The surface this minibinder covered on a CoA-binding protein from Helicobacter was mostly loops, bordered by short stretches of helix. All structures and outcomes below were computed, and nothing was measured in an assay.

Target sequence: MQIQELLKISKNIAIIGLSPLPSKPSFQVASYLQTKGYKIFPIYPRGEEILGEKVYKDLDELQEEMDIFLIFRNGEKCYTITQEILSSFKPKVIWLQLGICNQEAKALAVQKGVMFVQDCCIKIEREKYECKKV

Starting binder, 67 residues: RSLEERLREAVRRVIYAWYDEPTDVSGYSARELYRRAAGFLRAADMLTPEDRAELRRLTREYKAEQQ

Folding the sequences together gives this model.
Amino acid sequence: MQIQELLKISKNIAIIGLSPLPSKPSFQVASYLQTKGYKIFPIYPRGEEILGEKVYKDLDELQEEMDIFLIFRNGEKCYTITQEILSSFKPKVIWLQLGICNQEAKALAVQKGVMFVQDCCIKIEREKYECKKV
Amino acid sequence: RSLEERLREAVRRVIYAWYDEPTDVSGYSARELYRRAAGFLRAADMLTPEDRAELRRLTREYKAEQQ
Repeated sequence: MQIQELLKISKNIAIIGLSPLPSKPSFQVASYLQTKGYKIFPIYPRGEEILGEKVYKDLDELQEEMDIFLIFRNGEKCYTITQEILSSFKPKVIWLQLGICNQEAKALAVQKGVMFVQDCCIKIEREKYECKKV
Repeated sequence: RSLEERLREAVRRVIYAWYDEPTDVSGYSARELYRRAAGFLRAADMLTPEDRAELRRLTREYKAEQQ
């Protein structure tokens, strides 16, 4: 499956490390995704709401399937996060944002048949979709 | 300091600023560090003016050395 096709068919995006601070890239990217009709599920250790959506303190609180797990955490933490995701979910993709790589997390996702994207900005990829329509 | 070391520090600093977490980039080659820096510049609106200027300078220097 290609990234553009994935973005076209996806609806539910869990965002791990979605900061409530508007100056942070995670907030800006999440806000952009909302303008494109995606439903975001903020996963963050503090607060009640981010961008008008309930904050989930851990993955166990999620009651729906996720198409995308979007991760704004450093690469060293991504293996454990990927393990936790794959223990309970089967998303279409696990997506590590720009500047974040973890080869062990990638290997684990591939072993489970889950698409893995790293060092890539979902906002930039989604913008390409819009350019193709023009 | 070498261009590689300056690139490494600049990339480390941006990752920390964006994600509030240190990360280990000690194993990245100069080419990998350049690719990361160029990637951040594609999302320049999310960089501070200082980081944007530093990454632009370093990537220009890297490209000049490859010629």

The binder met this surface with the end of its first helix, the following loop and its second helix. Each round altered the current lead, initially the starting design. Substitutions are always in the binder, and the residues they contact are the target's.

## Round 1

Y19→L/D20→Q changed adjacent loop residues. Y19 had packed against target F72 and I100 and hydrogen-bonded to the L98 backbone, while D20 formed a salt bridge with K24. Versus the current lead, this variant was predicted to be the weaker binder. No reliable pose emerged. Leucine lacks the ring and hydroxyl and glutamine lacks the charge, so either could have been responsible.

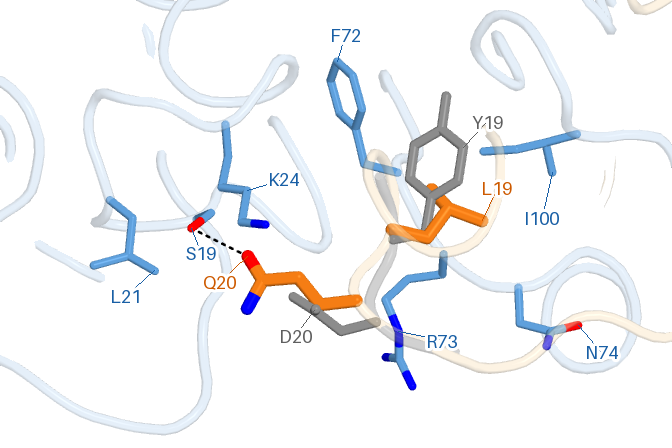
Y19→L/D20→Q near target K24, F72 and I100, with old side chains gray, new ones orange and target residues blue. Throughout, dashed lines are the polar contacts of just the one model drawn; only those that persist from model to model count as bonds in the text.

## Round 2

In E21→I/F40→H, the loop glutamate had formed a salt bridge with target R73 and hydrogen bonds with N74, and F40, on helix 2, had rested on L98 and G99. The pair yielded a far looser binder in the prediction, which could not place it confidently. Isoleucine cannot make those side-chain bonds, and histidine may be too polar for the L98 patch.

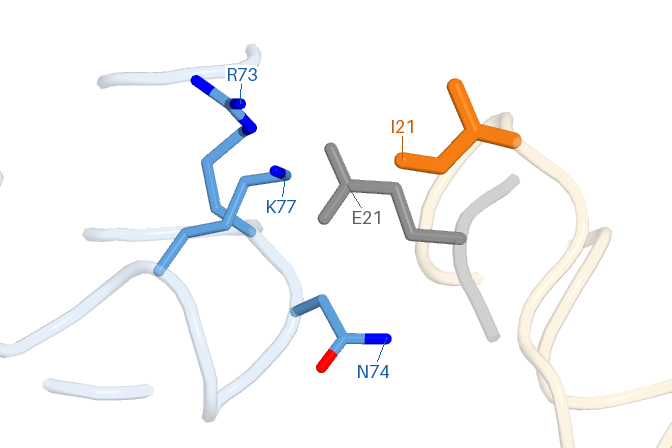
E21→I beside target R73, N74 and K77.

## Round 3

D24→E/F40→S lengthened a loop acid, which had made a backbone hydrogen bond to target E76 despite their like charges, and removed the ring over L98 and G99. The model flagged this as probably much looser than the current lead. The pose was uncertain, but serine would presumably leave that patch uncovered, while glutamate would retain the repulsion.

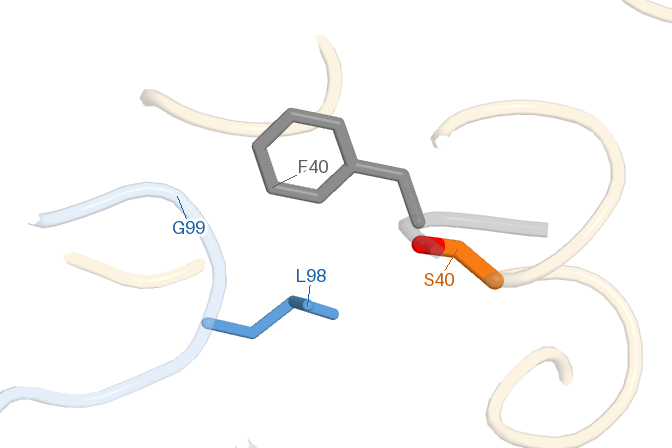
F40→S by target L98 and G99.

## Round 4

E21→M/P22→H replaced the glutamate on target R73 and N74, and the proline whose backbone hydrogen-bonded to N74. Afterward, the binder was predicted to hold on more loosely than the current lead. With no dependable pose, the cause stayed unclear, though losing proline may have made the loop floppier.

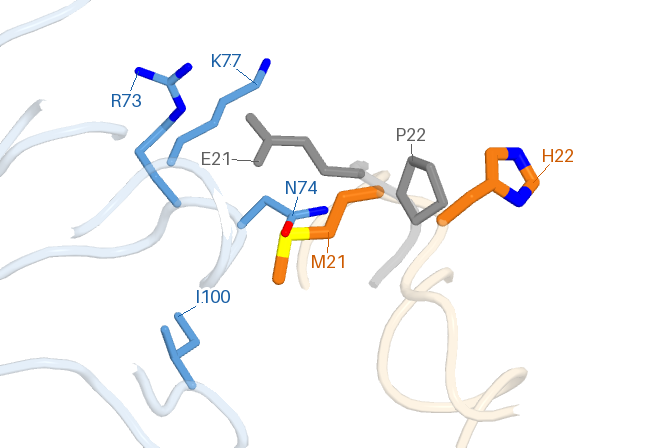
E21→M/P22→H near target R73, N74, K77 and I100.

## Round 5

M46→L/R52→E changed a loop methionine lying on target P25 and V29, and a helix 3 arginine without any lasting contact. The modelled result: likely on par with the current lead, which stayed. L46 leaned on Q28 instead, E52 remained out of contact, and binder A43 picked up I124. These peripheral contacts seemed interchangeable.

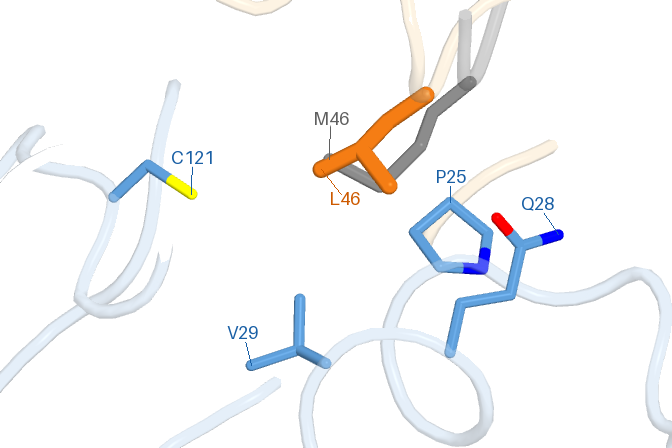
M46→L among target P25, Q28, V29 and C121.

## Round 6

T23→P/Y28→M altered loop residues that had only grazed target N74 and C101, respectively. The predicted outcome was a loss of affinity. No trustworthy pose was found, and such faint contacts do not explain the drop. Proline may have distorted the loop.

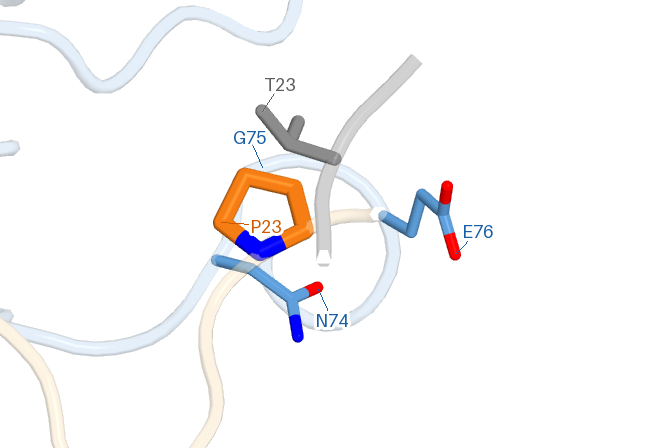
T23→P next to target N74, G75 and E76.

## Round 7

Y19→W/E21→Y put larger aromatics in place of the tyrosine on target F72, L98 and I100 and the glutamate on R73 and N74. Against the current lead, this was computed to be a much weaker binder. It had no convincing pose. The added bulk may not have fitted, and both the tyrosine hydroxyl at 19 and the charge at 21 were gone.

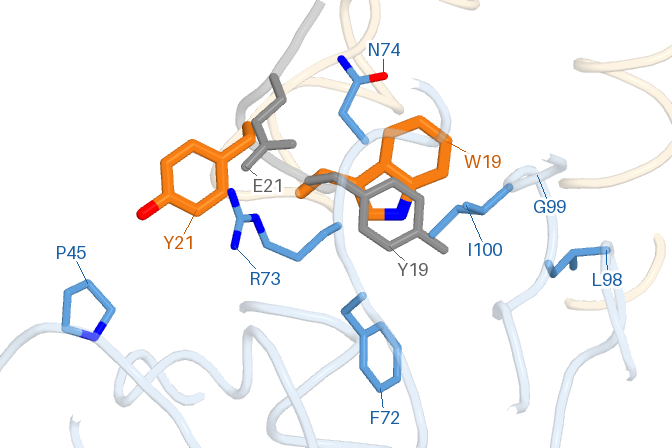
Y19→W/E21→Y around target F72, R73, N74, L98 and I100.

## Round 8

I15→L/E21→M changed a helix 1 residue that brushed target G99, along with the glutamate paired with R73. This yielded a binder predicted to be equivalent to the current lead, and it was not kept. L15 packed on G99 and M21 on R73 and N74, while binder R36 lost its packing on D119. The salt bridge at 21 thus looked dispensable, unless L15 compensated. In hindsight, P22→H became the likelier problem in round 4.

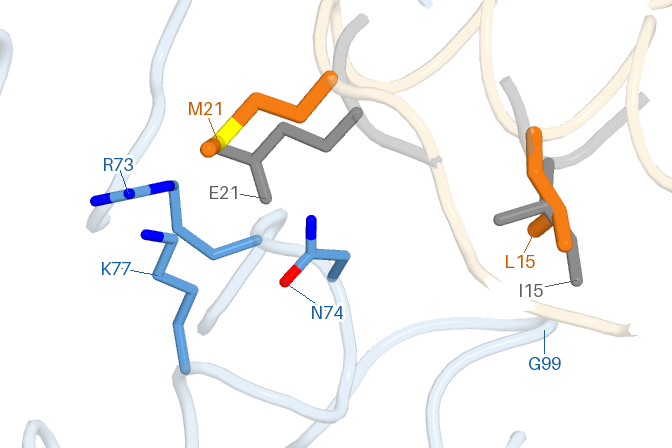
I15→L/E21→M with target R73, N74, K77 and G99.

## Round 9

Y19→N/A43→F shrank the tyrosine against target F72 and I100 and enlarged a helix 2 alanine that lightly touched L98 and I124. The prediction flagged it as far looser than the current lead. The binding position was unresolved. Asparagine would cover little of the hydrophobic surface, and phenylalanine may have crowded the interface.

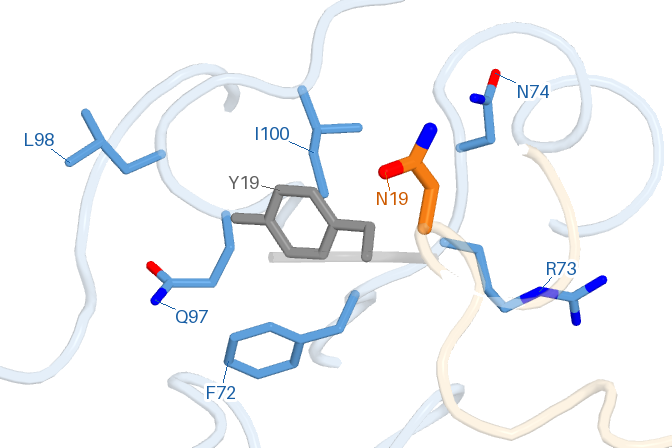
Y19→N near target F72, Q97, L98 and I100.

## Round 10

A17→S/R42→Q involved a helix 1 alanine, whose backbone hydrogen-bonded to target K24, and a helix 2 arginine just reaching I124. After these substitutions, the binder was expected to grip more tightly, and it became the current lead. S17 kept the backbone bond and Q42 still only skimmed I124, so the contacts did not account for the gain.

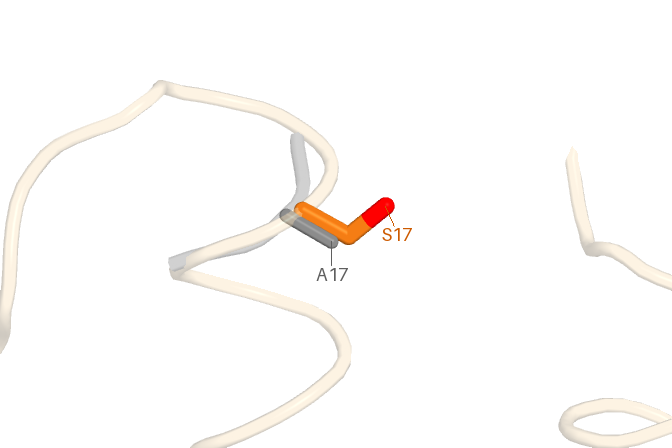
A17→S, with no target residue near enough to draw.

## Round 11

Next came E21→D/R36→I. In the current lead, E21 lay against target R73, N74 and K77, with a salt bridge to R73, and R36 on helix 2 paired with D119. The computed verdict: likely a better binder, and both substitutions were carried forward.

D21 formed salt bridges with R73 and K77 and hydrogen-bonded to N74, while I36 packed on G99. Binder D20 gained a bond to S19, and T23 engaged N74 and the G75 backbone, although D45 lost K123 and M46 lost V29. The shorter acid may have drawn the loop closer, and isoleucine plausibly suited the exposed backbone at glycine. Their contributions could not be separated.

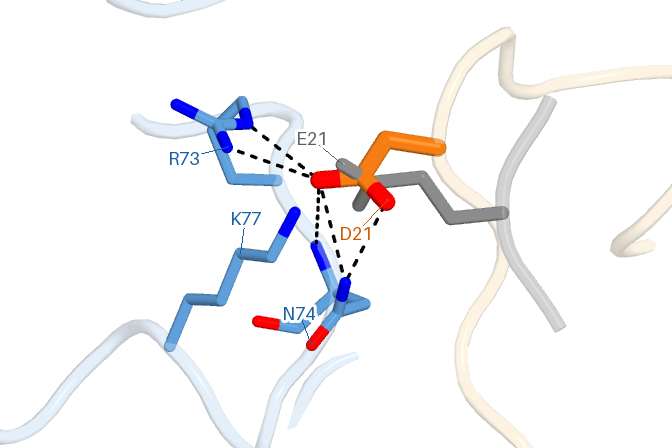
E21→D with target R73, N74 and K77.

## Round 12

D21→E/I36→H lengthened the acid bridging target R73 and K77 and replaced the isoleucine on G99. Affinity was predicted to fall. E21 kept its salt bridge to R73 but not to K77, and the recent contacts of binder D20 and T23 disappeared. H36 touched G99 and hydrogen-bonded to D119, which apparently did not make up for the reseated loop.

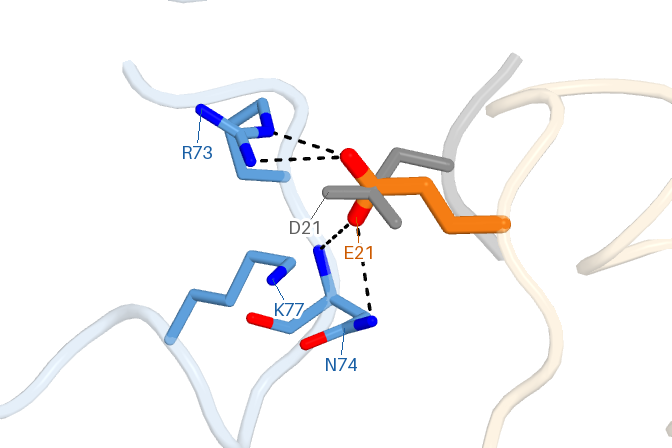
D21→E with target R73, N74 and K77.

## Round 13

D21→Q/P22→I removed the acid bonded to target R73, N74 and K77, and a proline that by then scarcely touched N74. Versus the current lead, this variant was predicted to be a far stronger binder, and it took over.

Q21 turned to pack on Y44, P45 and R73, while I22 settled against F72, R73, N74 and I100. Binder I15 packed on G99, and Y16 and W18 gained backbone hydrogen bonds to K24 and S26. S17 and D20 lost their bonds to K24. The likeliest reading is that filling the hydrophobic spot by F72 and I100 and reseating the loop outweighed the lost salt bridges, though neither substitution was tried alone.

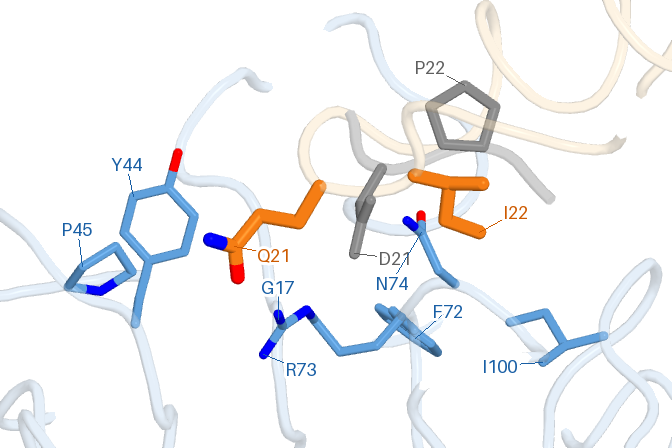
D21→Q/P22→I among target Y44, P45, F72, R73, N74 and I100.

## Round 14

D24→L/F40→Y replaced the acid near target E76 and added a hydroxyl to the ring on L98 and G99. Together they yielded a much looser binder in the model. L24 packed on E76, and Y40 kept its packing and gained a hydrogen bond to the L98 backbone. However, binder Q21 lost Y44 and P45, and I22 lost I100. These local gains seem to have come at the expense of the loop's fit.

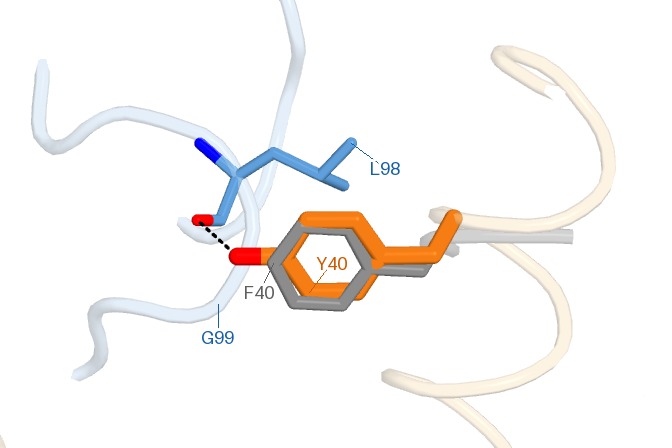
F40→Y against target L98 and G99.

## Round 15

I15→V/D24→H trimmed the side chain on target G99 and removed the like charge beside E76. The model flagged this as probably indistinguishable from the current lead, which remained. H24 packed on and hydrogen-bonded to E76, but V15 hardly reached G99, and binder Y28 lost its bond to that residue's backbone. The effects may have cancelled, or all been small.

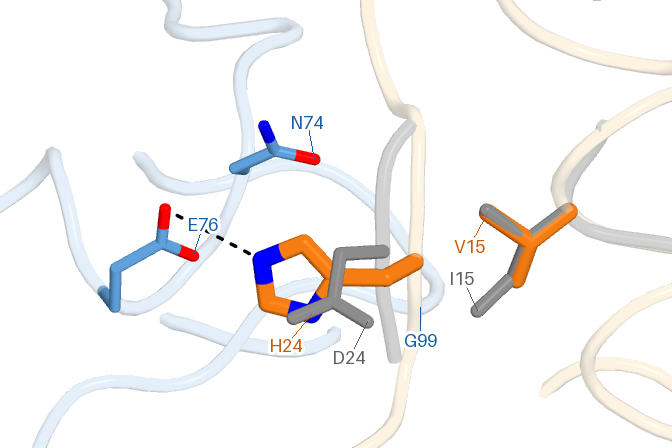
I15→V/D24→H with target N74, E76 and G99.

## Round 16

S17→A/Y28→M reverted a serine that only grazed target K24 and P25, and replaced a tyrosine that now packed on C101 and hydrogen-bonded to the G99 and C101 backbones. Afterward, the binder was predicted to hold on far more loosely than the current lead. No reliable pose emerged. Methionine cannot make the hydroxyl's bonds and also featured in round 6, but the reversion undid part of round 10, so both were suspects.

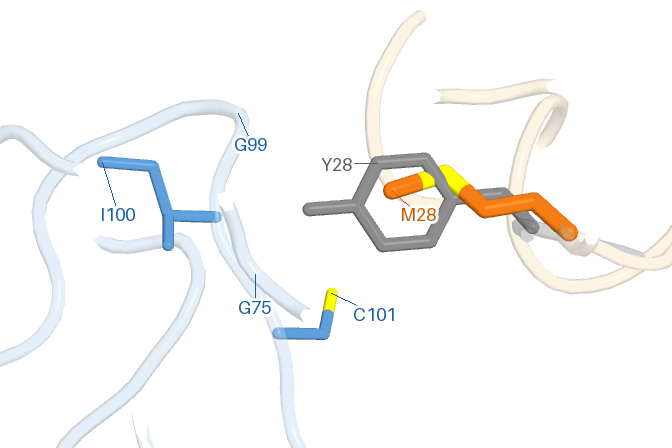
Y28→M laid onto the earlier design's pose, near target G99, I100 and C101.

## Round 17

Y16→F/D24→H changed a helix 1 tyrosine, whose backbone bonded to target K24, and the acid beside E76. The prediction: likely level with the current lead, so neither was adopted. F16 kept the backbone bond, which needs no hydroxyl, and H24 again hydrogen-bonded to E76. Relieving that repulsion apparently bought little.

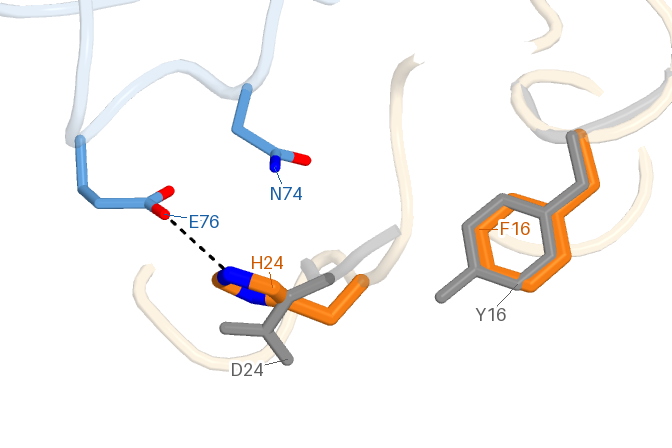
Y16→F/D24→H with target N74 and E76.

## Round 18

D24→H/D45→E altered the acid near target E76 and lengthened a loop aspartate with no persistent contact. The predicted outcome was a large loss of affinity. H24 packed on E76, and E45 formed a salt bridge with K123 but also approached the like-charged E127. Binder Y16 lost its bond to K24, W18 and Y19 lost S26, and the older K24 bonds of S17 and D20 returned. Since D24→H had been tolerated in other pairings, E45 was the likelier cause, perhaps by pulling the binder out of position.

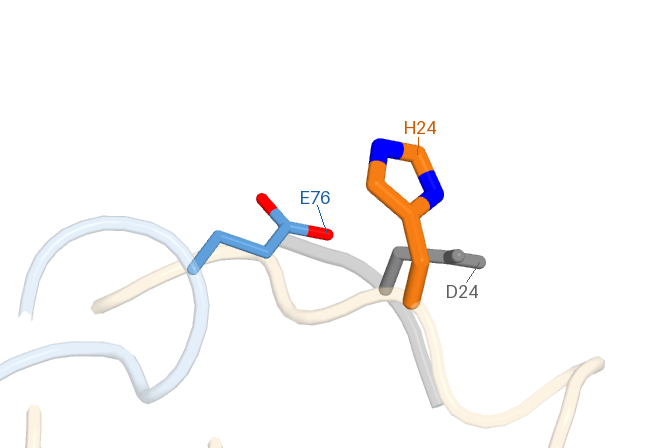
D24→H by target E76, with the old binder laid onto the new pose.

## Round 19

I22→L/T23→S made conservative changes to the isoleucine on target F72, R73, N74 and I100 and the threonine hydrogen-bonded to N74. Relative to the current lead, this was computed to be a much weaker binder. L22 lost the packing and made only a backbone bond to N74, and S23 barely met N74, G75 and E76. The K24 and S26 contacts shifted as in round 18. Both original residues branch at the beta carbon, which may have held the loop in shape.

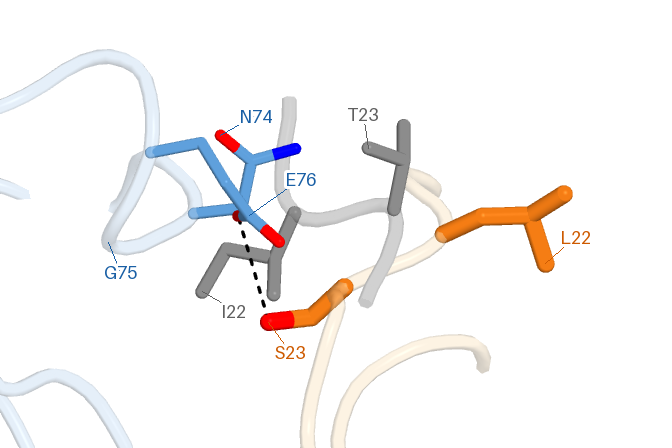
I22→L/T23→S near target N74, G75 and E76, with the old binder laid onto the new pose.

## What the target wants

The best design came from round 13 and carried A17→S/E21→Q/P22→I/R36→I/R42→Q. It was predicted to bind far better than the start, with a confidently modelled interface.

Final sequence: RSLEERLREAVRRVIYSWYDQITDVSGYSARELYRIAAGFLQAADMLTPEDRAELRRLTREYKAEQQ

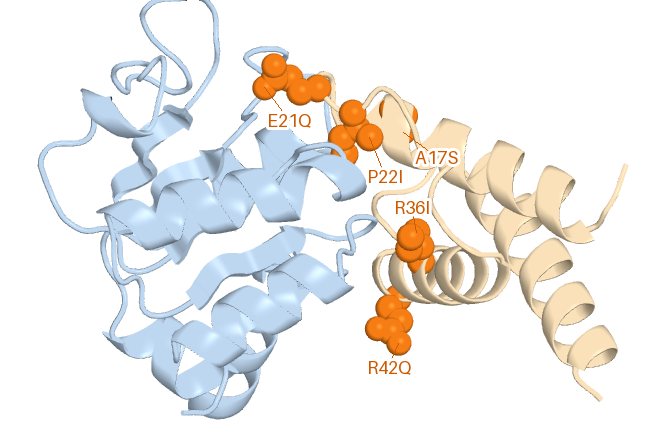
The final complex, with the target pale blue, the binder pale orange and side chains that differ from the start as orange spheres.

The predictions favored close packing over target F72 and L98 through C101. On the binder, that meant tyrosine at 19 and 28, with rings for packing and hydroxyls for exposed backbone, phenylalanine at 40, and aliphatic residues at 15 and 36 over G99. W18, never varied, covered P25 and L98. In the loop, they favored glutamine at 21 against Y44, P45 and R73, isoleucine at 22 against F72 and I100, and threonine at 23 bonded to N74. S17 and Q42 belonged to a predicted gain that remained unexplained.

There was some latitude at binder positions 15, 16, 24, 46 and 52. The predictions argued against replacing Y19, Y28, F40 or the I22 and T23 pair, even conservatively, and against adding a salt bridge or hydrogen bond that unseats the loop. Because substitutions always came in pairs, each single-position preference is an inference.